Substitutions in a nanobody against a Corynebacterium striatum glutaredoxin family protein

Target sequence: MSRRVIELMVRTTCGSCKRVREQITPVVEAAGAEFNVRNVDEDQELAMEYGDRVPVVVIDGEEFSCWEVDDDELAAELAS

Starting nanobody (VHH) sequence: EVQLVESGGGLVQPGGSLTLSCAASGSTSNLYVKAWYRQAPGKKRELVAGITDGGSTYYADSVKGRFTISRDNAKNSVYLQMNSLRAEDTAVYYCAVLDDGPDYAMHWGQGTLVTVSS

The two are predicted to dock like this:
């Protein structure tokens, strides 16, 4: 199976982004997926797309969820 | 503690309209996002629409152009106007808020049933 690429869209000051990052990091690591944290404050196009909605989980370029993440659903998606 | 109370669900004909209401009470000073989710039988719960503290809105593709989220900050309320309803919109609709407090938790209402059937 090709390695999956997960991006977590965050802002510099975002408590819920920190919560989600800490929550999903072990799930993503256990799946062996590539995990990239993207700060939208550093990228105008990301800020326009996601800036008022962080945290956003994007898997292989497709939005998976925002604001909350279910660990079991994420693990299942990454195993598929 | 945040308490959420939904109302406005019911039985409606295809093509009809409903307005859902959600009143938040308790510790409401830290609400970041107010949102509506729905869960149809046999499906996972999905985000329908949300509105941030700054007023930006989000809609699922399946409801764009038909549903409108709005809020009244003076009443700590959020609303979902649902137009052009279809059978596939049948679900339990949940009001949810993401607080910006120490634990950044999601808070959920108990749900209100919307049935779209002729």
């Amino acid at each position: 199976m090709s390695r999956r690429v997960i991006e977590l869209m965050v802002r510099t000051t975002c408590g819920s982004c920190k919560r989600v990052r800490e929550q999903i990091t072990p799930v993503v690591e256990a799946a062996g997926a590539e995990f990239n944290v993207r700060n939208v404050d550093e990228d105008q196009e990301l800020a326009m797309e996601y800036g008022d909605r962080v945290p956003v989980v994007v898997i292989d370029g497709e939005e998976f969820s925002c604001w909350e993440v279910d660990d079991d659903e994420l693990a299942a998606e990454l195993a598929s | 503690e945040v308490q959420l109370v939904e109302s406005g669900g019911g039985l409606v004909q295809p093509g009809g309209s409903l307005t859902l209401s959600c009143a938040a009470s308790g510790s409401t000073s830290n609400l970041y996002v107010k949102a509506w989710y729905r869960q149809a039988p046999g499906k996972k719960r999905e985000l329908v629409a949300g509105i941030t503290d700054g007023g930006s809105t989000y809609y699922a593709d399946s409801v764009k152009g038909r549903f409108t989220i709005s809020r009244d900050n003076a009443k700590n309320s959020v609303y979902l106007q649902m137009n052009s309803l279809r059978a596939e919109d049948t679900a339990v609709y949940y009001c949810a808020v993401l607080d910006d407090g120490p634990d950044y938790a999601m808070h959920w209402g108990q749900g209100t049933l919307v049935t779209v059937s002729s």

The site on this glutaredoxin family protein comprises loop residues Arg11, Thr13, Cys14, Asp52, Arg53, Val54, Trp67, Glu68 and Asp70, helical residues Gly15, Ser16, Arg19 and Asp72, and strand residue Cys66. All structures and binding effects are computed rather than measured, and may be mistaken.

Each round makes one substitution in the template, the best design so far. Numbering is sequential along each chain and follows no antibody scheme.

Round 1. Changing CDR1 tyrosine 32 to tryptophan is predicted to be detrimental. Neither the starting nanobody nor the variant is placed reliably on the target, so contacts cannot explain the cost of the larger ring.

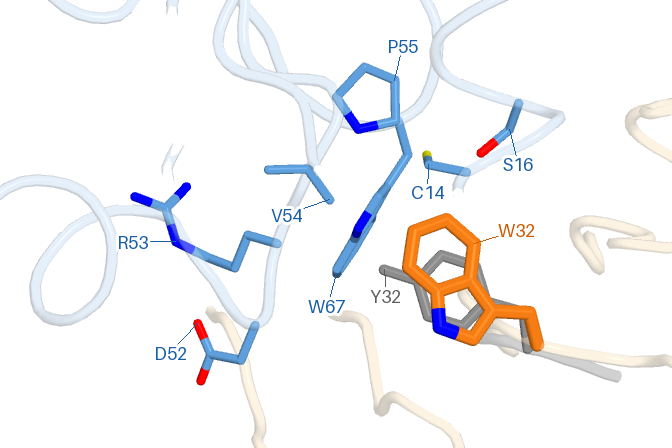
Tyrosine 32 to tryptophan, with the old side chain gray, the new one orange and target residues, including Asp52, Val54 and Trp67, blue. The close-ups each come from a single predicted structure, whose polar contacts are dashed; only those that persist from model to model count as bonds in the text.

Round 2. With valine 33 to leucine in CDR1, the binder is expected to underperform the template. Its position on the target stays uncertain, leaving the result unexplained.

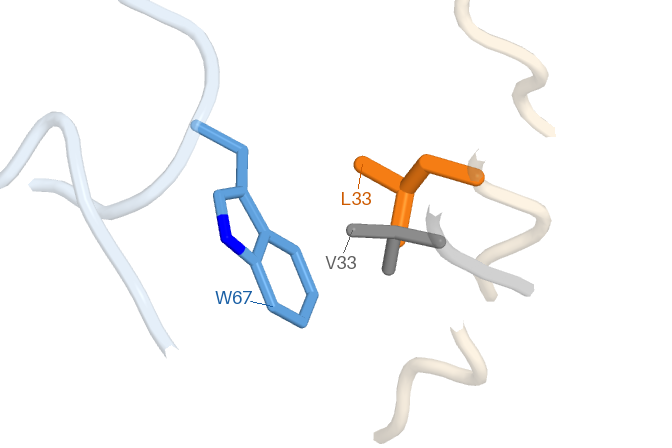
Valine 33 to leucine, with target Trp67.

Round 3. On changing CDR3 leucine 98 to tryptophan, predicted affinity increases. A well-defined complex emerges, in which Trp98 lies against target Trp67. The broad indole probably offers a packing surface that leucine cannot match. This variant becomes the template.

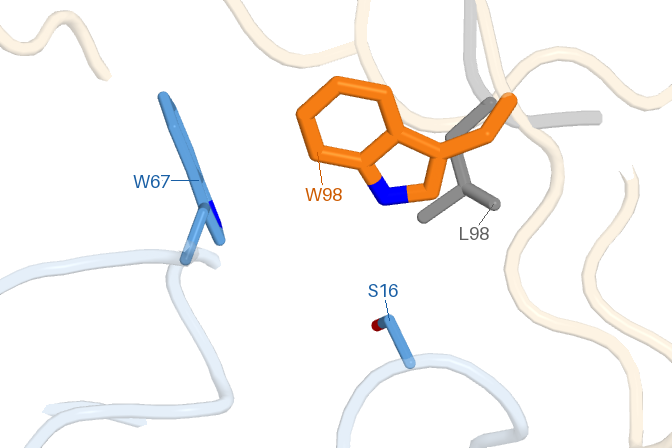
Leucine 98 to tryptophan, with target Ser16 and Trp67 and the old binder overlaid on the new pose.

Round 4. Changing CDR2 tyrosine 58 to histidine is modelled as beneficial. Both rings rest on target Cys66 and Trp67, and binder Tyr32 loses a hydrogen bond to the target's Arg53 backbone, so the contacts do not account for the gain. His58 is carried forward.

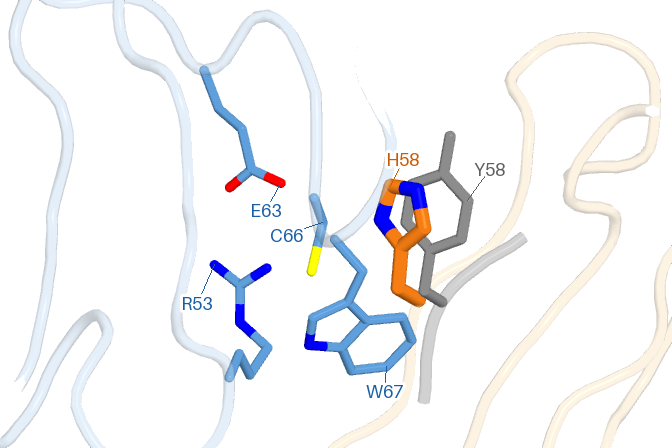
Tyrosine 58 to histidine, with target Arg53, Glu63, Cys66 and Trp67.

Round 5. With glycine 50 to methionine in CDR2, the binder is predicted to fall far below the template. Gly50 only grazes target Trp67, and the variant has no dependable placement. There may be no room here for a long side chain.

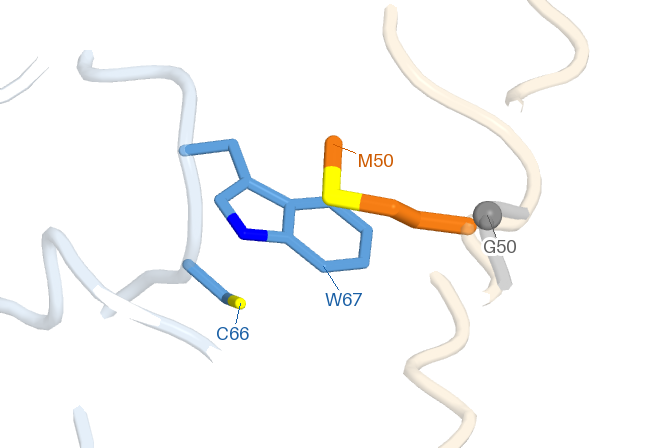
Glycine 50 to methionine, overlaid on the earlier pose, with target Cys66 and Trp67.

Round 6. On changing histidine 58 to isoleucine, computed affinity drops sharply. The ring that meets target Cys66 and Trp67 is gone, and the binding arrangement becomes uncertain. A branched aliphatic group may fit this surface poorly.

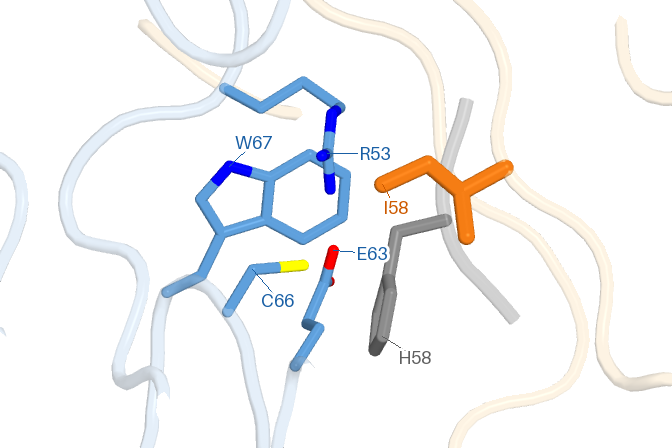
Histidine 58 to isoleucine, with target Arg53, Glu63, Cys66 and Trp67.

Round 7. Changing histidine 58 to leucine is predicted to be strongly detrimental. Packing against target Cys66 and Trp67 again gives way to an ill-defined complex. Leucine branches farther from the backbone than isoleucine, so the branch point alone is unlikely to be the problem.

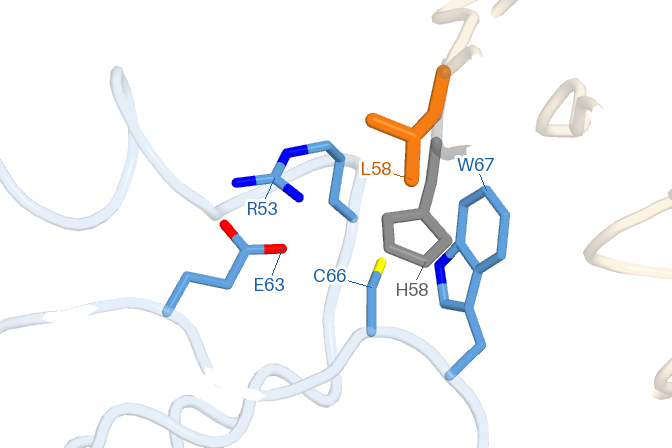
Histidine 58 to leucine, with target Arg53, Glu63, Cys66 and Trp67.

Round 8. With histidine 58 to valine, the modelled binder greatly underperforms the template. Valine still touches target Cys66 and Trp67, but framework Tyr37 and Leu47 lose their contacts with target Glu68, and binder Gly101 loses its backbone hydrogen bond with target Gly15. Binder Asp100 gains one to the target's Ser16 backbone. The shorter side chain may shift how the whole nanobody sits.

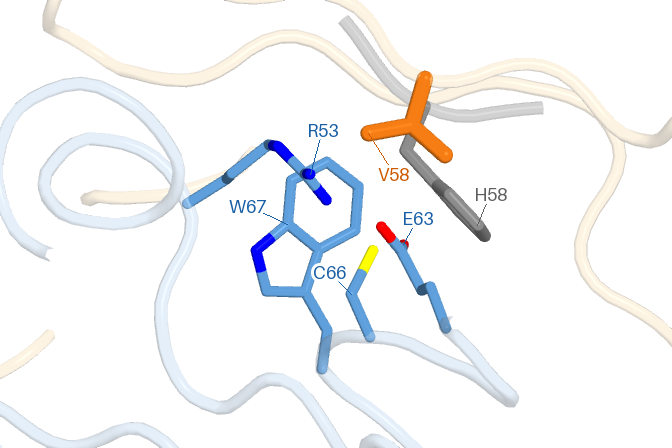
Histidine 58 to valine, with target Arg53, Glu63, Cys66 and Trp67.

Round 9. On changing tyrosine 32 to asparagine, predicted affinity decreases. Tyr32 packs against target Asp52 and hydrogen-bonds to the target's Val54 backbone, whereas asparagine, probably too short, makes no lasting contact. Binder Ser56 also loses a backbone hydrogen bond to target Asp52, and binder Tyr104 its packing against target Arg19, although binder Asp100 gains a bond to the target's Ser16 backbone.

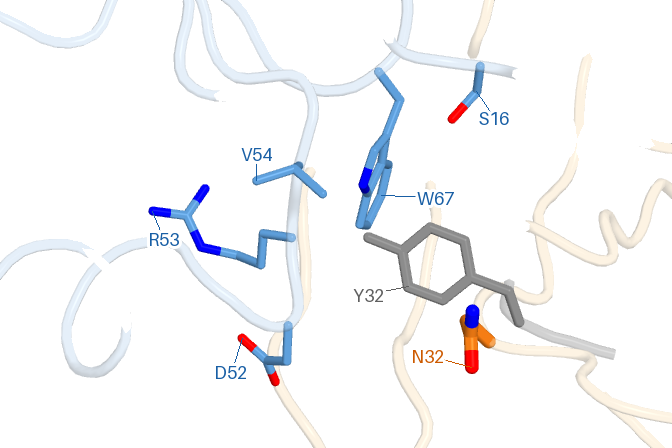
Tyrosine 32 to asparagine, with target Asp52, Arg53, Val54 and Trp67.

Round 10. With valine 33 to tyrosine, the binder is expected to trail the template by a wide margin. Val33 sits against target Trp67, while the variant cannot be positioned with confidence. Together with round 2, this suggests little room for anything larger than valine.

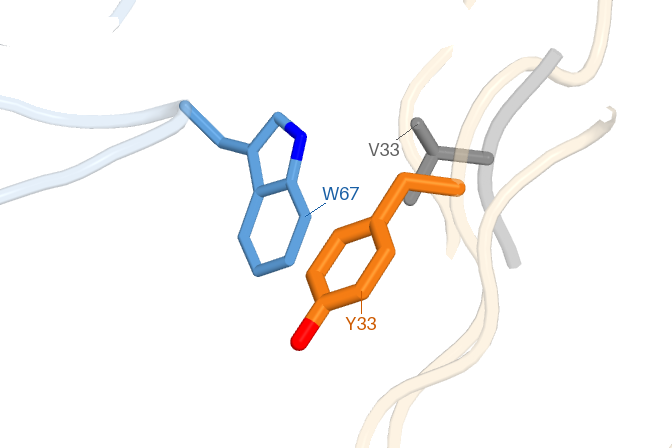
Valine 33 to tyrosine, with target Trp67.

Round 11. On changing CDR2 threonine 52 to serine, computed affinity rises greatly. Serine keeps the hydrogen bond to the target's Asp52 side chain and the contact with target Trp67, and trades packing against Asp52 for a hydrogen bond to its backbone. Binder Tyr32 gains hydrogen bonds to target Trp67 and the target's Arg53 backbone. Removing a methyl group may let the loops settle closer, apparently outweighing the approach of binder Asp53 to the similarly charged target Asp52. Ser52 joins the template.

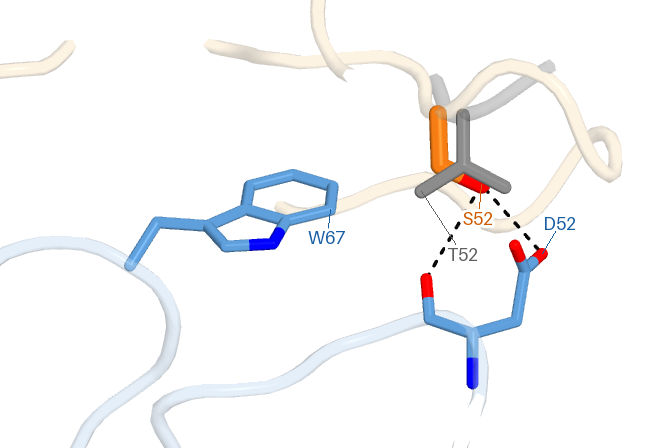
Threonine 52 to serine, with target Asp52 and Trp67.

Round 12. Returning tryptophan 98 to leucine is modelled as highly detrimental. Leucine gives up the packing against target Trp67 and merely brushes target Ser16. Hydrogen bonds from binder Tyr32 and Gly101 to target Trp67 and Gly15, respectively, also disappear, as does the close pairing of aspartates. The indole appears to support the wider interface.

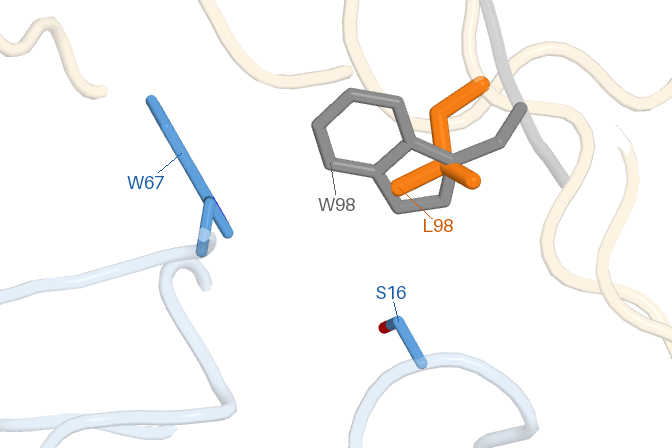
Tryptophan 98 to leucine, with target Ser16 and Trp67.

Round 13. With serine 56 to valine in CDR2, the binder is predicted to fare far worse than the template. Ser56 hydrogen-bonds to target Asp52 through both hydroxyl and backbone; valine retains only the packing against target Arg53. Binder Ser52 and Gly54 each lose a bond to Asp52 too, suggesting that the hydroxyl helps organize the loop around this aspartate.

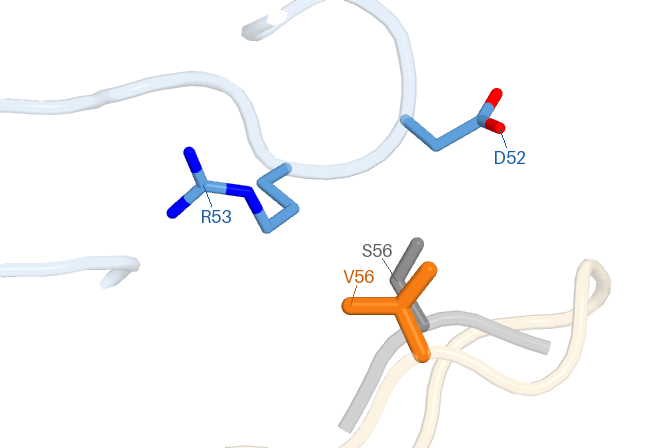
Serine 56 to valine, with target Asp52 and Arg53.

Round 14. On changing histidine 58 to leucine, now alongside Ser52, expected affinity falls steeply. Without the ring against target Cys66 and Trp67, the complex is again poorly defined. Ser52 apparently cannot compensate.

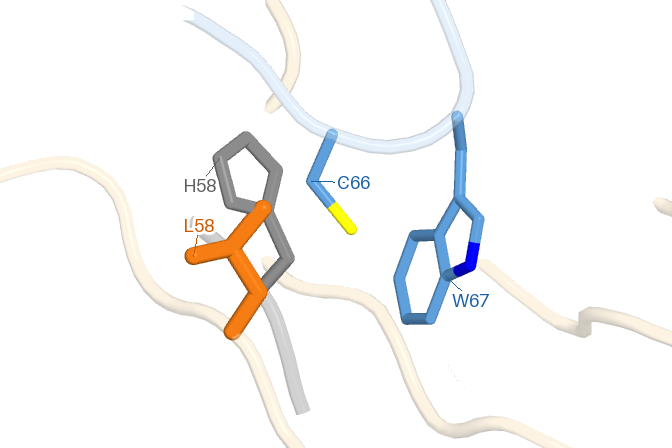
Histidine 58 to leucine, with target Cys66 and Trp67.

Round 15. Changing serine 52 to glutamine is computed to be severely detrimental. Serine's contacts with target Asp52 and Trp67 give way to an uncertain placement. Glutamine can also form hydrogen bonds, but is probably too long for a space where even threonine does worse than serine.

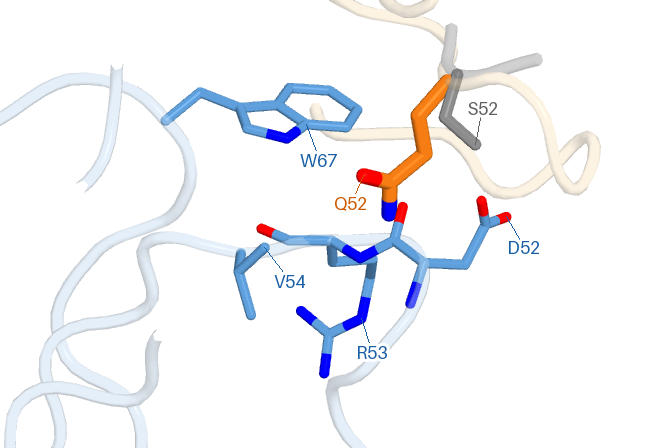
Serine 52 to glutamine, overlaid on the earlier pose, with target Asp52, Arg53, Val54 and Trp67.

Round 16. With proline 102 to serine in CDR3, the binder is predicted to underperform the template heavily. Proline skims target Gly15 and serine skims target Thr13, which explains little. Proline's rigidity may hold neighbouring Gly101 in position against the target.

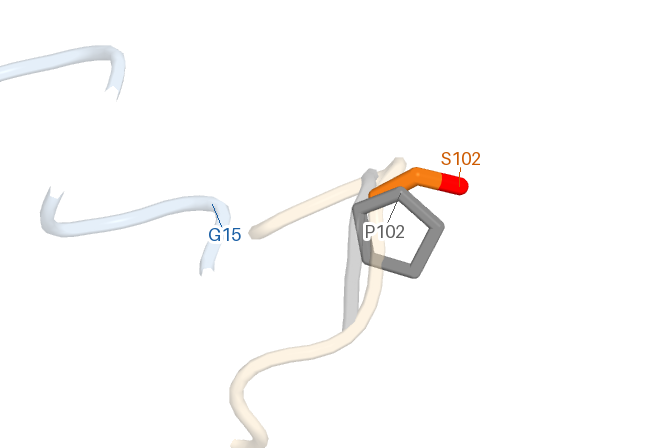
Proline 102 to serine, with target Gly15.

The best design is the round 11 template, which combines leucine 98 to tryptophan, tyrosine 58 to histidine and threonine 52 to serine. It is predicted to bind far better than the starting nanobody, through a confidently modelled interface.

Final sequence: EVQLVESGGGLVQPGGSLTLSCAASGSTSNLYVKAWYRQAPGKKRELVAGISDGGSTHYADSVKGRFTISRDNAKNSVYLQMNSLRAEDTAVYYCAVWDDGPDYAMHWGQGTLVTVSS

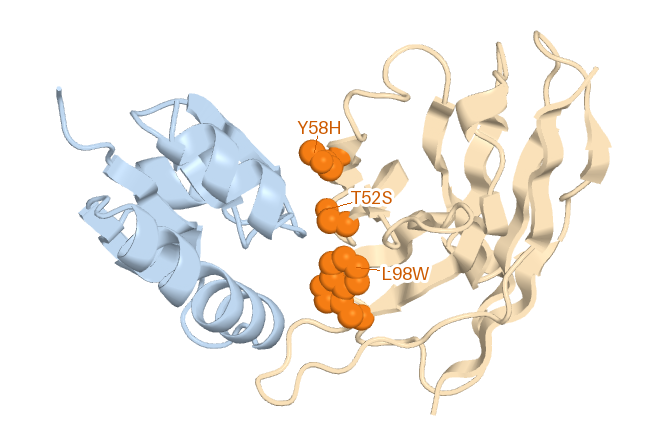
The final complex, with the target pale blue, the binder pale orange and the side chains that differ from the start as orange spheres.

The predictions favor a binder that surrounds target Trp67, with a large aromatic side chain at 98, a compact valine at 33 and a flat ring at 58, preferably histidine. Around target Asp52, they favor small hydroxyl side chains at binder positions 52 and 56, assisted by the backbone of binder Gly54. Tyrosine at 32 links the two patches, hydrogen-bonding to target Trp67 and to the target backbone from Asp52 to Val54.

Other modelled contacts are untested by substitution. Framework Tyr37 and Leu47 meet target Glu68, and framework Lys44 forms salt bridges with target Asp70 and Asp72. In CDR3, Gly101 and Tyr104 hydrogen-bond to target Gly15 and Arg19, respectively.

The predictions disfavor extra bulk at binder positions 33, 50 and 52, branched aliphatic residues at 56, 58 and 98, tryptophan or asparagine at 32, and serine in place of Pro102.